# Reading a Helical Minibinder Against Ribosomal Protein bS16, Mutation by Mutation

The target is small ribosomal subunit protein bS16 from Candidatus Sungbacteria.

Target sequence: MLTIRFQRTGRRNDPAFRIVLAEQRSKPKSGELEILGSHHPKTKSTTLKQERIVYWLSKGAKASATVHNLLIAKGVIHGKKVHVVKAKPAASAVT

Starting minibinder sequence: QNKREEYLKSFTVRQAIREMEEMIENMSDEELEDDDELADAMAAVLLKYEEKLSSEEIDFLMEVWDEMVARERRARRAARLQ

Predicted structure:
């Protein structure tokens, strides 16, 4: 199954992320098939290949929750954002 | 004083760290060894808070993330050897 997810890149003091098309974990050493964008946290800049992203989504690729939310925020897709952080057991709900 | 102590005065930094801890705690052993799962989880926290964080605070949080992952990997490996 093809997924669209973040991949960490860059170097110390110049961190970056890529948004990539890749196989799901069943082939951990396959690497990315296509680079679909980038995000630089320190400059807060995002680049997205919108046409390529929409194409792969139409082919059944699944975006991670993090990518899904980013695509909505940037207007590439329409929908509701999802929560990425899972709720903790009851112990974390106490004051 | 220690620069880390100063960063920890920020409510936003502390909240991001709490969410990073929650992410790592809820990951399976397999996910913790998967660099792509780790990158996706870290990005989720950073994207949520980055508009309120300085460049130095982002560097700090990424360093803390790496330390947390390394510590958790060691703890889980130790538990499995018993």
């Amino acid at each position: 199954m093809l997924t669209i997810r973040f991949q960490r890149t860059g170097r110390r003091n110049d961190p970056a992320f890529r948004i990539v098309l890749a196989e799901q974990r069943s082939k951990p050493k396959s690497g990315e098939l296509e680079i679909l964008g980038s995000h630089h946290p320190k400059t807060k800049s995002t680049t997205l290949k919108q046409e390529r992203i929409v194409y792969w989504l139409s082919k059944g690729a699944k975006a991670s929750a993090t990518v899904h939310n980013l695509l909505i925020a940037k207007g590439v897709i329409h929908g509701k954002k999802v929560h990425v952080v899972k709720a903790k057991p009851a112990a974390s709900a106490v004051t | 004083q220690n620069k880390r102590e100063e960063y920890l005065k920020s409510f936003t930094v502390r909240q991001a760290i709490r969410e990073m801890e929650e992410m790592i705690e809820n990951m399976s052993d397999e996910e913790l060894e998967d660099d792509d799962e780790l990158a996706d989880a870290m990005a989720a926290v950073l994207l949520k808070y980055e508009e309120k964080l300085s460049s130095e605070e982002i560097d700090f949080l990424m360093e803390v993330w790496d330390e947390m992952v390394a510590r958790e990997r060691r703890a889980r490996r130790a538990a499995r050897l018993q």

Every structure and every binding effect described here is computed, and none has been measured in a laboratory.

## D36I

The D36I mutant ranks worse than the reference, which at this point is the starting design. A mutant replaces the reference only when it ranks better, so Asp36 stays. This residue sits on the binder's helix 4, where it touches the target's Arg5 and forms a salt bridge with it. Ile36 still touches Arg5 but cannot carry the charge. The binder's neighbouring Glu37 picks up salt bridges with the target's Arg5 and Lys86, yet this does not rescue the ranking. A likely reason is that a greasy, branched side chain is a poor partner for a charged arginine.

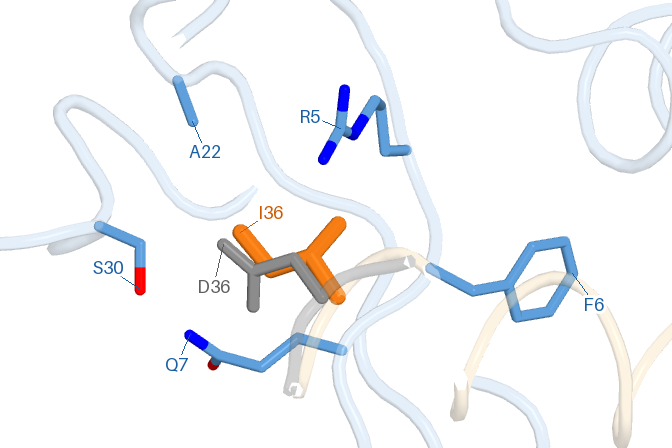
Close-up of D36I with the old side chain in gray, the new one in orange, and target residues including Arg5, Phe6 and Gln7 in blue. Throughout, dashed lines are the polar contacts of just the one model drawn; the text counts only contacts that most of the models share.

## M42W + L47Y + E50S + D59Y

With M42W + L47Y + E50S + D59Y made together, predicted binding is far weaker, and the reference is unchanged. On helix 4, Trp42 keeps the target's Phe17 but loses Arg8, while Tyr47 keeps Phe6 and His39 and adds Leu70. Ser50 gives up Glu50's hydrogen bond to His39, leaving a backbone hydrogen bond to Lys44. On helix 5, Tyr59 swaps Asp59's salt bridge with Lys42 for a contact with Pro15. The loss of charge pairing opposite Lys42 may contribute, but four mutations arrive at once and none can be blamed alone.

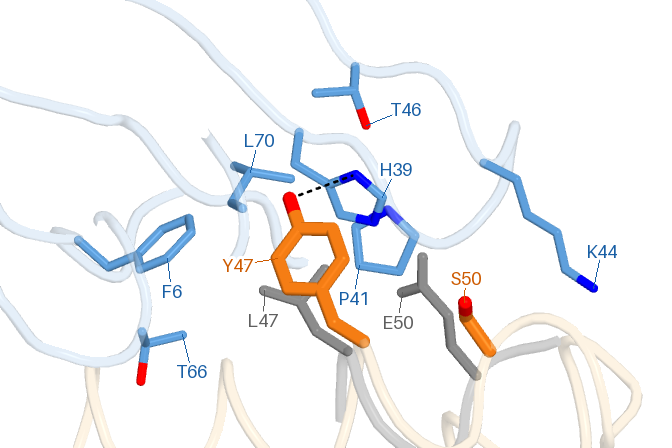
Close-up of L47Y and E50S, with target residues including Phe6, His39, Lys44 and Leu70.

## M62F

The M62F mutant ranks better, so Phe62 is carried forward into a new reference. Position 62 lies on the binder's helix 5, where Met62 touches the target's Pro15 and Phe17. Phe62 keeps both and also reaches Arg8 and Pro41. The binder's Leu46 gains Pro41 as well, while Glu25 loses its salt bridge with Lys88. The probable benefit is that a flat aromatic ring suits a patch made of a proline, a phenylalanine and an arginine.

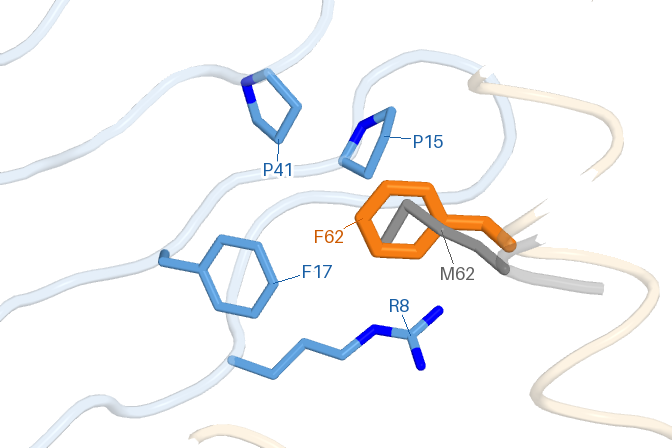
Close-up of M62F, with the target's Arg8, Pro15, Phe17 and Pro41.

## D40E

The D40E mutation is predicted to be harmless: the mutant ranks about level with the reference, which keeps Asp40. This helix 4 residue uses its side chain to hydrogen-bond to the target's Phe6 backbone and to Ser64, and its own backbone to bond to Thr66. Glu40 still makes hydrogen bonds to the Phe6 backbone, Ser64 and Thr66, and it touches Arg5 too. The two side chains carry the same acidic group and differ only in length, which probably explains the small effect.

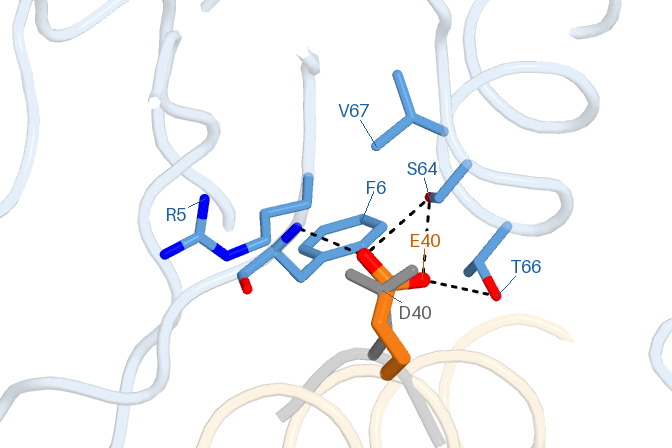
Close-up of D40E, with target residues including Arg5, Phe6, Ser64 and Thr66.

## D40F

At the same position, the D40F mutant ranks far worse, and Asp40 remains. Phe40 keeps the backbone hydrogen bond to the target's Thr66 and gathers many new contacts, with Ser64, Ala65, Thr66, Val84 and Lys86. What disappears is the side chain's hydrogen bonding to the Phe6 backbone and to Ser64. The binder's Ala44 also loses touch with Thr66. Phenylalanine has no polar group to replace those bonds, so the likely lesson is that extra contact area does not pay for them.

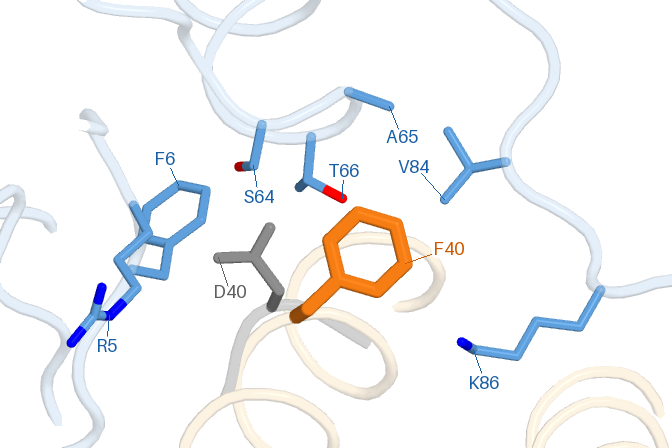
Close-up of D40F, with target residues including Phe6, Ser64, Thr66 and Val84.

## D36T

Returning to position 36, the D36T mutation leaves predicted affinity about the same, and the reference does not change. Thr36 touches the target's Arg5 as Asp36 does, but the salt bridge is gone. So losing that salt bridge need not be costly by itself. Set beside the poorer ranking of D36I, this suggests that a small polar side chain is acceptable next to Arg5 where a greasy one is not.

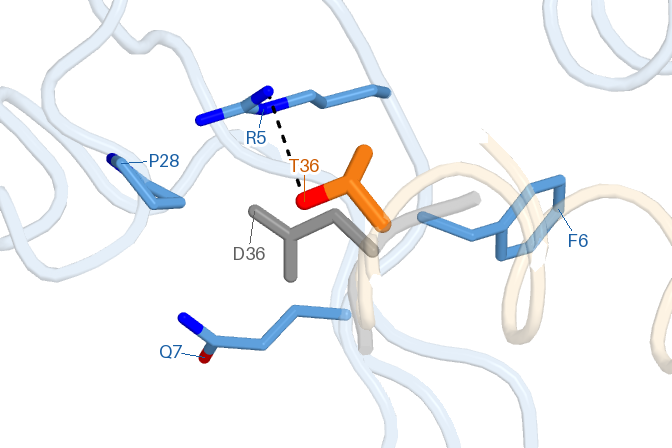
Close-up of D36T, with target residues including Arg5, Phe6 and Gln7.

## D36E + A39Y + M42L + I58W

The combination D36E + A39Y + M42L + I58W makes the modelled interaction much weaker, and nothing is carried forward. Glu36 preserves both the contact and the salt bridge with the target's Arg5. Tyr39, however, loses Phe6 and Phe17, which Ala39 touches in the reference, and Leu42 has no steady partner. Trp58 keeps Pro41, drops Lys42 and adds Phe17 and His39. Asp40 also loses its hydrogen bond to the Phe6 backbone. A bulky tyrosine in place of a tiny alanine may disturb this part of helix 4, though the mutant cannot separate that from its other changes.

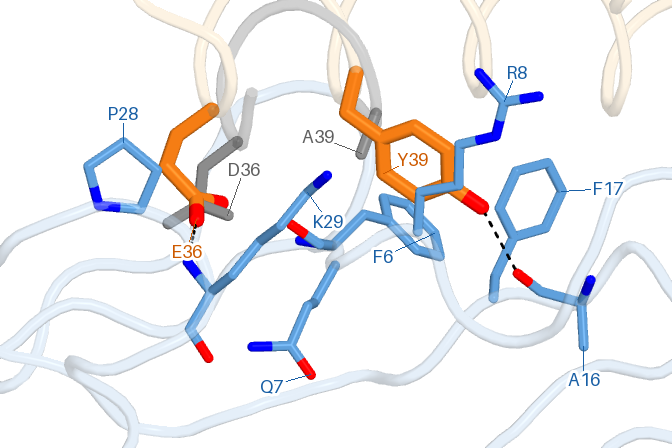
Close-up of A39Y and D36E, with target residues including Phe6, Gln7, Arg8 and Phe17.

## L46W

The L46W mutant ranks far worse, and here a single mutation is responsible. In the reference, Leu46 on helix 4 touches the target's Phe17 and Pro41; Trp46 holds only Pro41. Elsewhere in the binder, Met23 loses Val84 and Ala44 loses Thr66, while Met42 gains Arg8. Tryptophan is greasy too, so polarity is not the issue. Its much greater size is the more plausible problem.

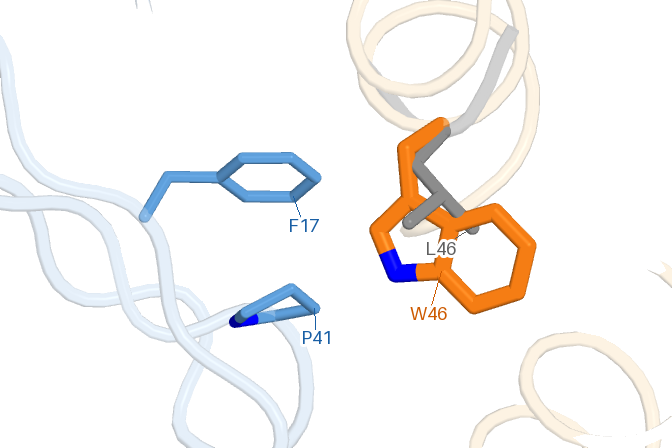
Close-up of L46W, with the target's Phe17 and Pro41.

## E22T + E50L + L53E + D66A

For E22T + E50L + L53E + D66A, predicted affinity decreases sharply, and the reference stands. Position 22 has no steady target contact before or after. Leu50 loses Glu50's hydrogen bond to the target's His39 and makes only a glancing contact with Lys44. Glu53, in the loop before helix 5, keeps the backbone hydrogen bond to Lys44. Ala66 on helix 5 gives up Asp66's salt bridge with Arg8. Removing two acidic side chains that face polar or charged target residues is a reasonable suspect, but the mutations are not tested separately.

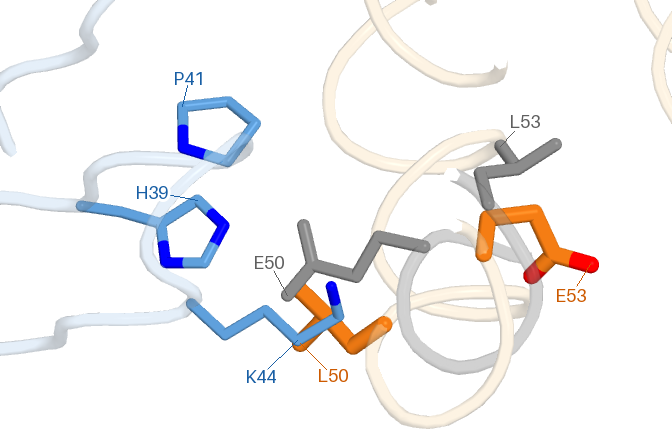
Close-up of E50L and L53E, with the target's His39, Pro41 and Lys44.

## I58E

The I58E mutation is predicted to be very harmful, and Ile58 is retained. On helix 5, Ile58 touches the target's Pro41 and Lys42. Glu58 keeps Pro41, loses Lys42 and forms a new salt bridge with Lys44. Around it, the binder's Leu46 loses Pro41, and Glu50 trades its side-chain contacts with His39 and Lys44 for a backbone hydrogen bond to Lys44. The new charge pair does not compensate, perhaps because a charged side chain replaces a greasy one beside a proline.

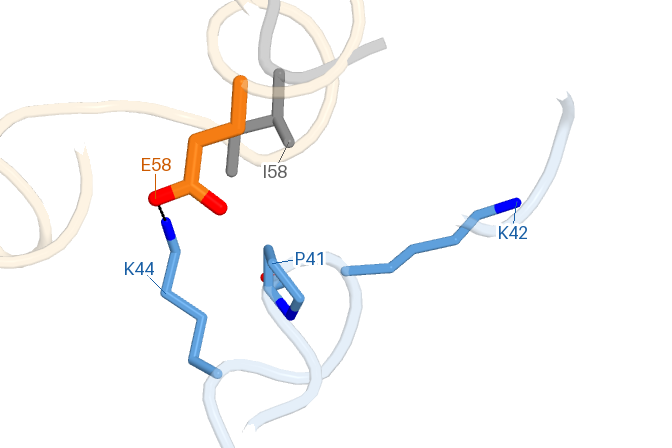
Close-up of I58E, with the target's Pro41, Lys42 and Lys44.

## E51D

The E51D mutant ranks about the same as the reference, which keeps Glu51. This helix 4 residue lies at the margin of the interface, only grazing the target's Lys44, and Asp51 does likewise. The charge is conserved and the contact is slight in both cases, so a small effect is unsurprising.

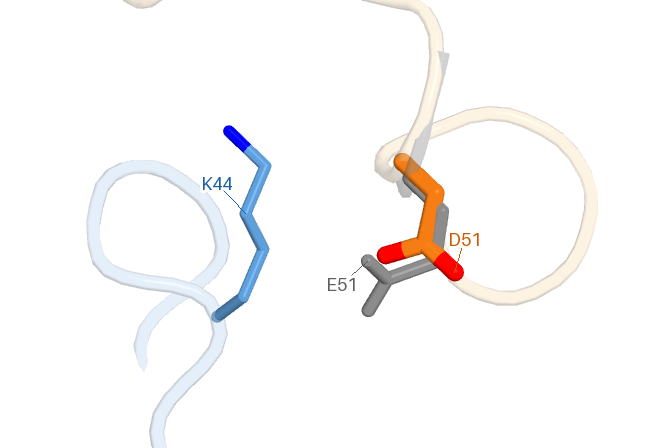
Close-up of E51D, with the target's Lys44.

## D35E + A39G + E51I + D66T

With D35E + A39G + E51I + D66T, predicted binding is much weaker, and the reference stays in place. Positions 35 and 51 have only marginal contacts to begin with. The clearer changes are at 39 and 66. Gly39 is left with faint contacts to the target's Phe6, Arg8 and Phe17, where Ala39 touches all three and Gln7 firmly. Thr66 loses Asp66's salt bridge with Arg8. The missing methyl group and the missing charge may both matter, but the combination does not tell them apart.

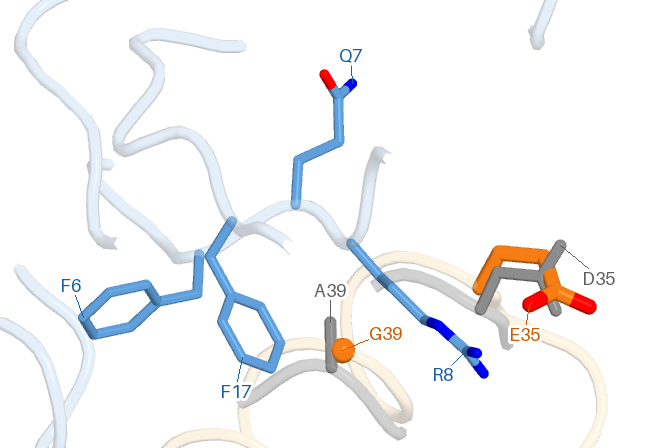
Close-up of A39G and D35E, with the target's Phe6, Gln7, Arg8 and Phe17.

## A44M

The A44M mutation makes almost no difference to the predicted affinity, and Ala44 stays in the reference. On helix 4, Ala44 touches the target's Thr66 and Val84. Met44 keeps both and adds Ala65. The longer side chain is evidently tolerated in the model, but the contacts do not show why the extra one brings no gain.

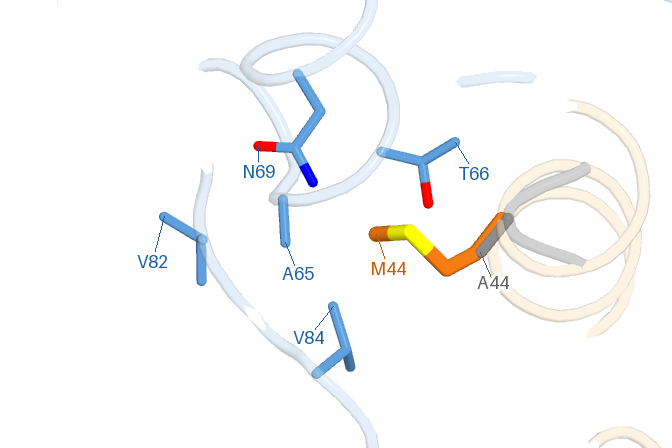
Close-up of A44M, with target residues including Ala65, Thr66 and Val84.

## E50R + I58K + D59G + F62L

The E50R + I58K + D59G + F62L mutant ranks far worse, so the reference keeps Phe62 and its other residues. Arg50 loses the hydrogen bond to the target's His39. Lys58 stays by Pro41 but comes close to Lys44, which has the same charge. Gly59 loses every steady contact, including the salt bridge with Lys42. Leu62 keeps only Pro15 of the four residues that Phe62 reaches. Adding positive charge near target lysines probably hurts, though the share of each mutation is unknown.

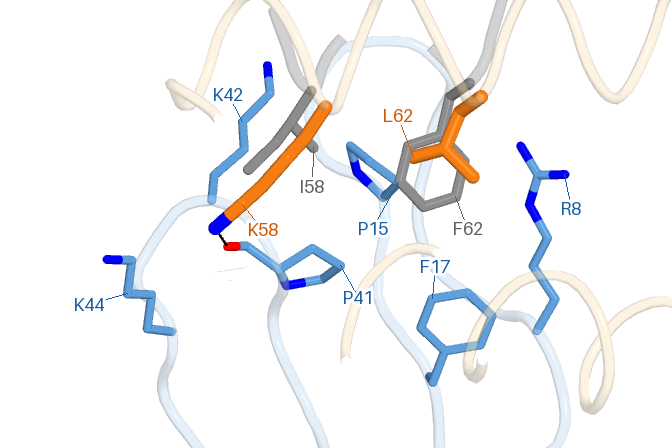
Close-up of F62L and I58K, with target residues including Arg8, Phe17, Pro41 and Lys44.

## L47Y

Tested alone, the L47Y mutation is predicted to be harmful, and Leu47 stays. In the reference, this helix 4 residue touches the target's Phe6, His39 and Leu70. Tyr47 keeps His39 and Leu70 but loses Phe6, while the binder's Asn26 gains Lys88. Tyrosine is larger than leucine and carries a polar hydroxyl, either of which could make it less suitable in this mostly greasy setting.

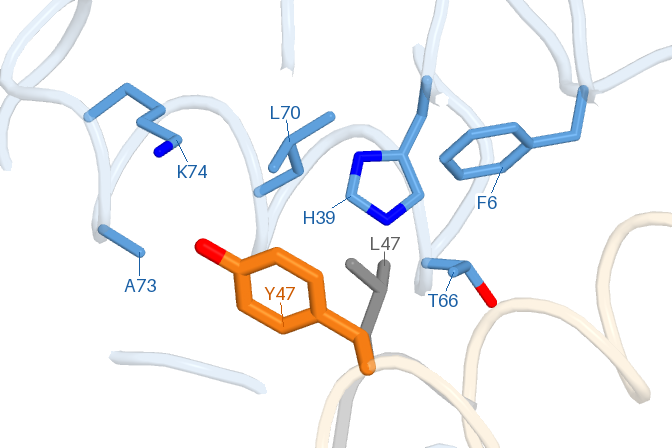
Close-up of L47Y, with target residues including Phe6, His39 and Leu70.

## M42L + A44H + E50G + D59V

The M42L + A44H + E50G + D59V mutant ranks better, and all four mutations enter the new reference alongside Phe62. Leu42 touches the target's Arg8 as well as Phe17. His44 keeps the contacts of Ala44 with Thr66 and Val84. Gly50 gives up the hydrogen bond to His39 and only skims Lys44, and Val59 still touches Lys42 without the salt bridge. The binder's Met23 loses Val84. Leucine's greasy contact with Phe17 may help, but the gain belongs to the set, and the contacts do not identify its source.

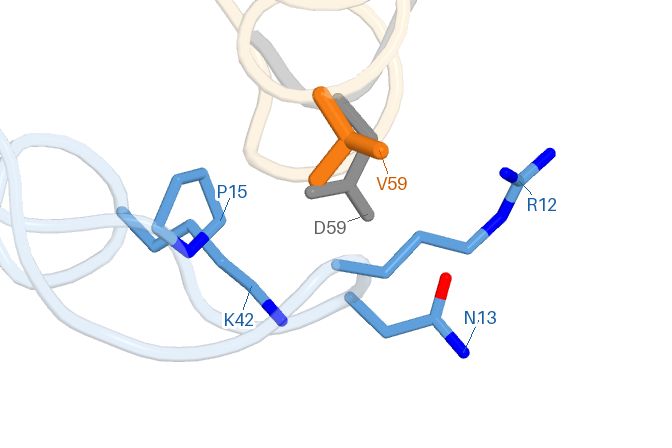
Close-up of D59V, with target residues including Arg12, Pro15 and Lys42.

## D34W + L42I + A43L + S55V

Adding D34W + L42I + A43L + S55V makes the modelled interaction far weaker, and the reference is kept. Trp34 gains the target's Arg25, and Leu43 holds on to Phe6 and Phe17. Ile42, however, loses Arg8, and Val55 loses the side-chain hydrogen bond to the Lys42 backbone. The binder's Leu46 also loses Phe17. Valine cannot replace serine's polar link, which may be part of the cost, but the four effects remain entangled.

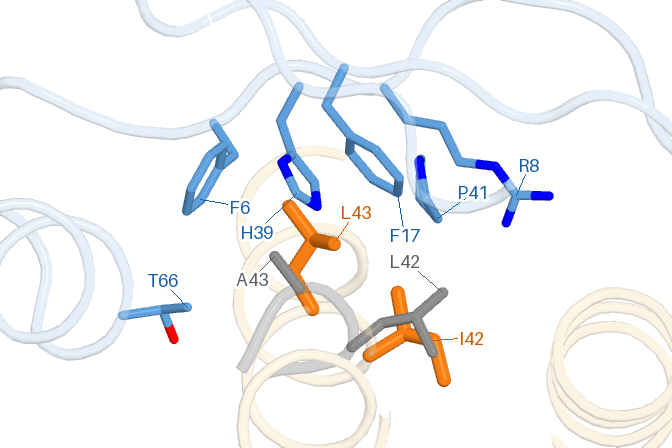
Close-up of A43L and L42I, with target residues including Phe6, Arg8, Phe17 and His39.

## E30Y + A43D + I58Q + W65E

For the E30Y + A43D + I58Q + W65E mutant, predicted affinity falls steeply, and the reference again remains. The model does not settle on a trustworthy placement for this mutant, so its new contacts cannot be read. In the reference, Ala43 touches the target's Phe6 and Phe17, Ile58 touches Pro41 and Lys42, Trp65 only grazes Arg8, and Glu30 has no steady contact. Placing polar side chains at 43 and 58, against greasy target residues, is a plausible cause, but not an isolated one.

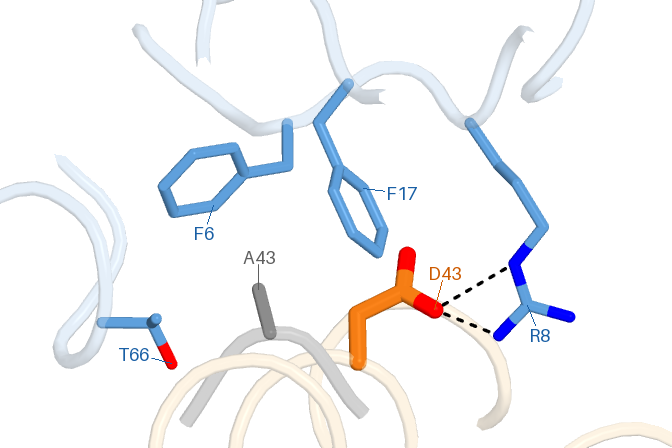
Close-up of A43D, with the target's Phe6, Arg8, Phe17 and Thr66.

## The Final Design

The best design is the last reference, which carries M42L + A44H + E50G + D59V + M62F relative to the start. It ranks far better than the starting design.

Final minibinder sequence: QNKREEYLKSFTVRQAIREMEEMIENMSDEELEDDDELADALAHVLLKYGEKLSSEEIVFLFEVWDEMVARERRARRAARLQ

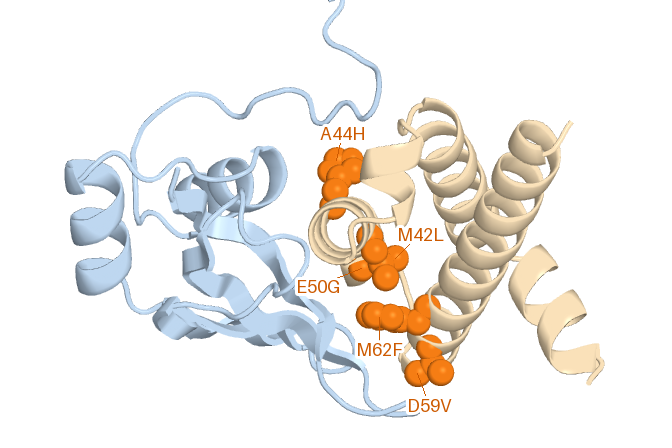
The whole final complex, with the target in pale blue, the binder in pale orange, and the side chains that differ from the start as orange spheres.

## What This Target Wants from a Binder

The predictions favor a greasy strip along helices 4 and 5, facing the target's Phe6, Phe17 and Pro41. Leucine suits positions 46 and 47: tryptophan at 46 and tyrosine at 47 each rank worse alone. Position 58 favors isoleucine. Glutamate there is very costly by itself, and lysine, glutamine and tryptophan appear only in combinations that rank far worse. At position 62, phenylalanine is the clearest single gain. Leucine at 42 belongs to the final design, but it also appears in a failed combination, so its own value is uncertain.

Alanine is the safer choice at 39 and 43. Every replacement tried there sits in a much weaker mutant, though always with other mutations.

Polar side chains matter at specific points. Position 40 wants an acid, aspartate or glutamate, to hydrogen-bond to the target's Phe6 backbone and Ser64; phenylalanine there is strongly disfavored. Aspartate at 66, which pairs with the target's Arg8, and serine at 55, which bonds to the Lys42 backbone, look worth keeping, though each was changed only in company.

Other positions are more forgiving. Position 36 accepts threonine but not isoleucine, 44 accepts methionine, and 51 accepts aspartate. The acids at 50 and 59 are dispensable in the final combination, even though other replacements there accompany large losses.

The predictions therefore advise against oversized side chains in the helix 4 strip, charge at position 58, and trading the hydrogen bonds of position 40 for extra contact. They also teach caution: a new salt bridge or a longer list of contacts does not by itself mean stronger predicted binding.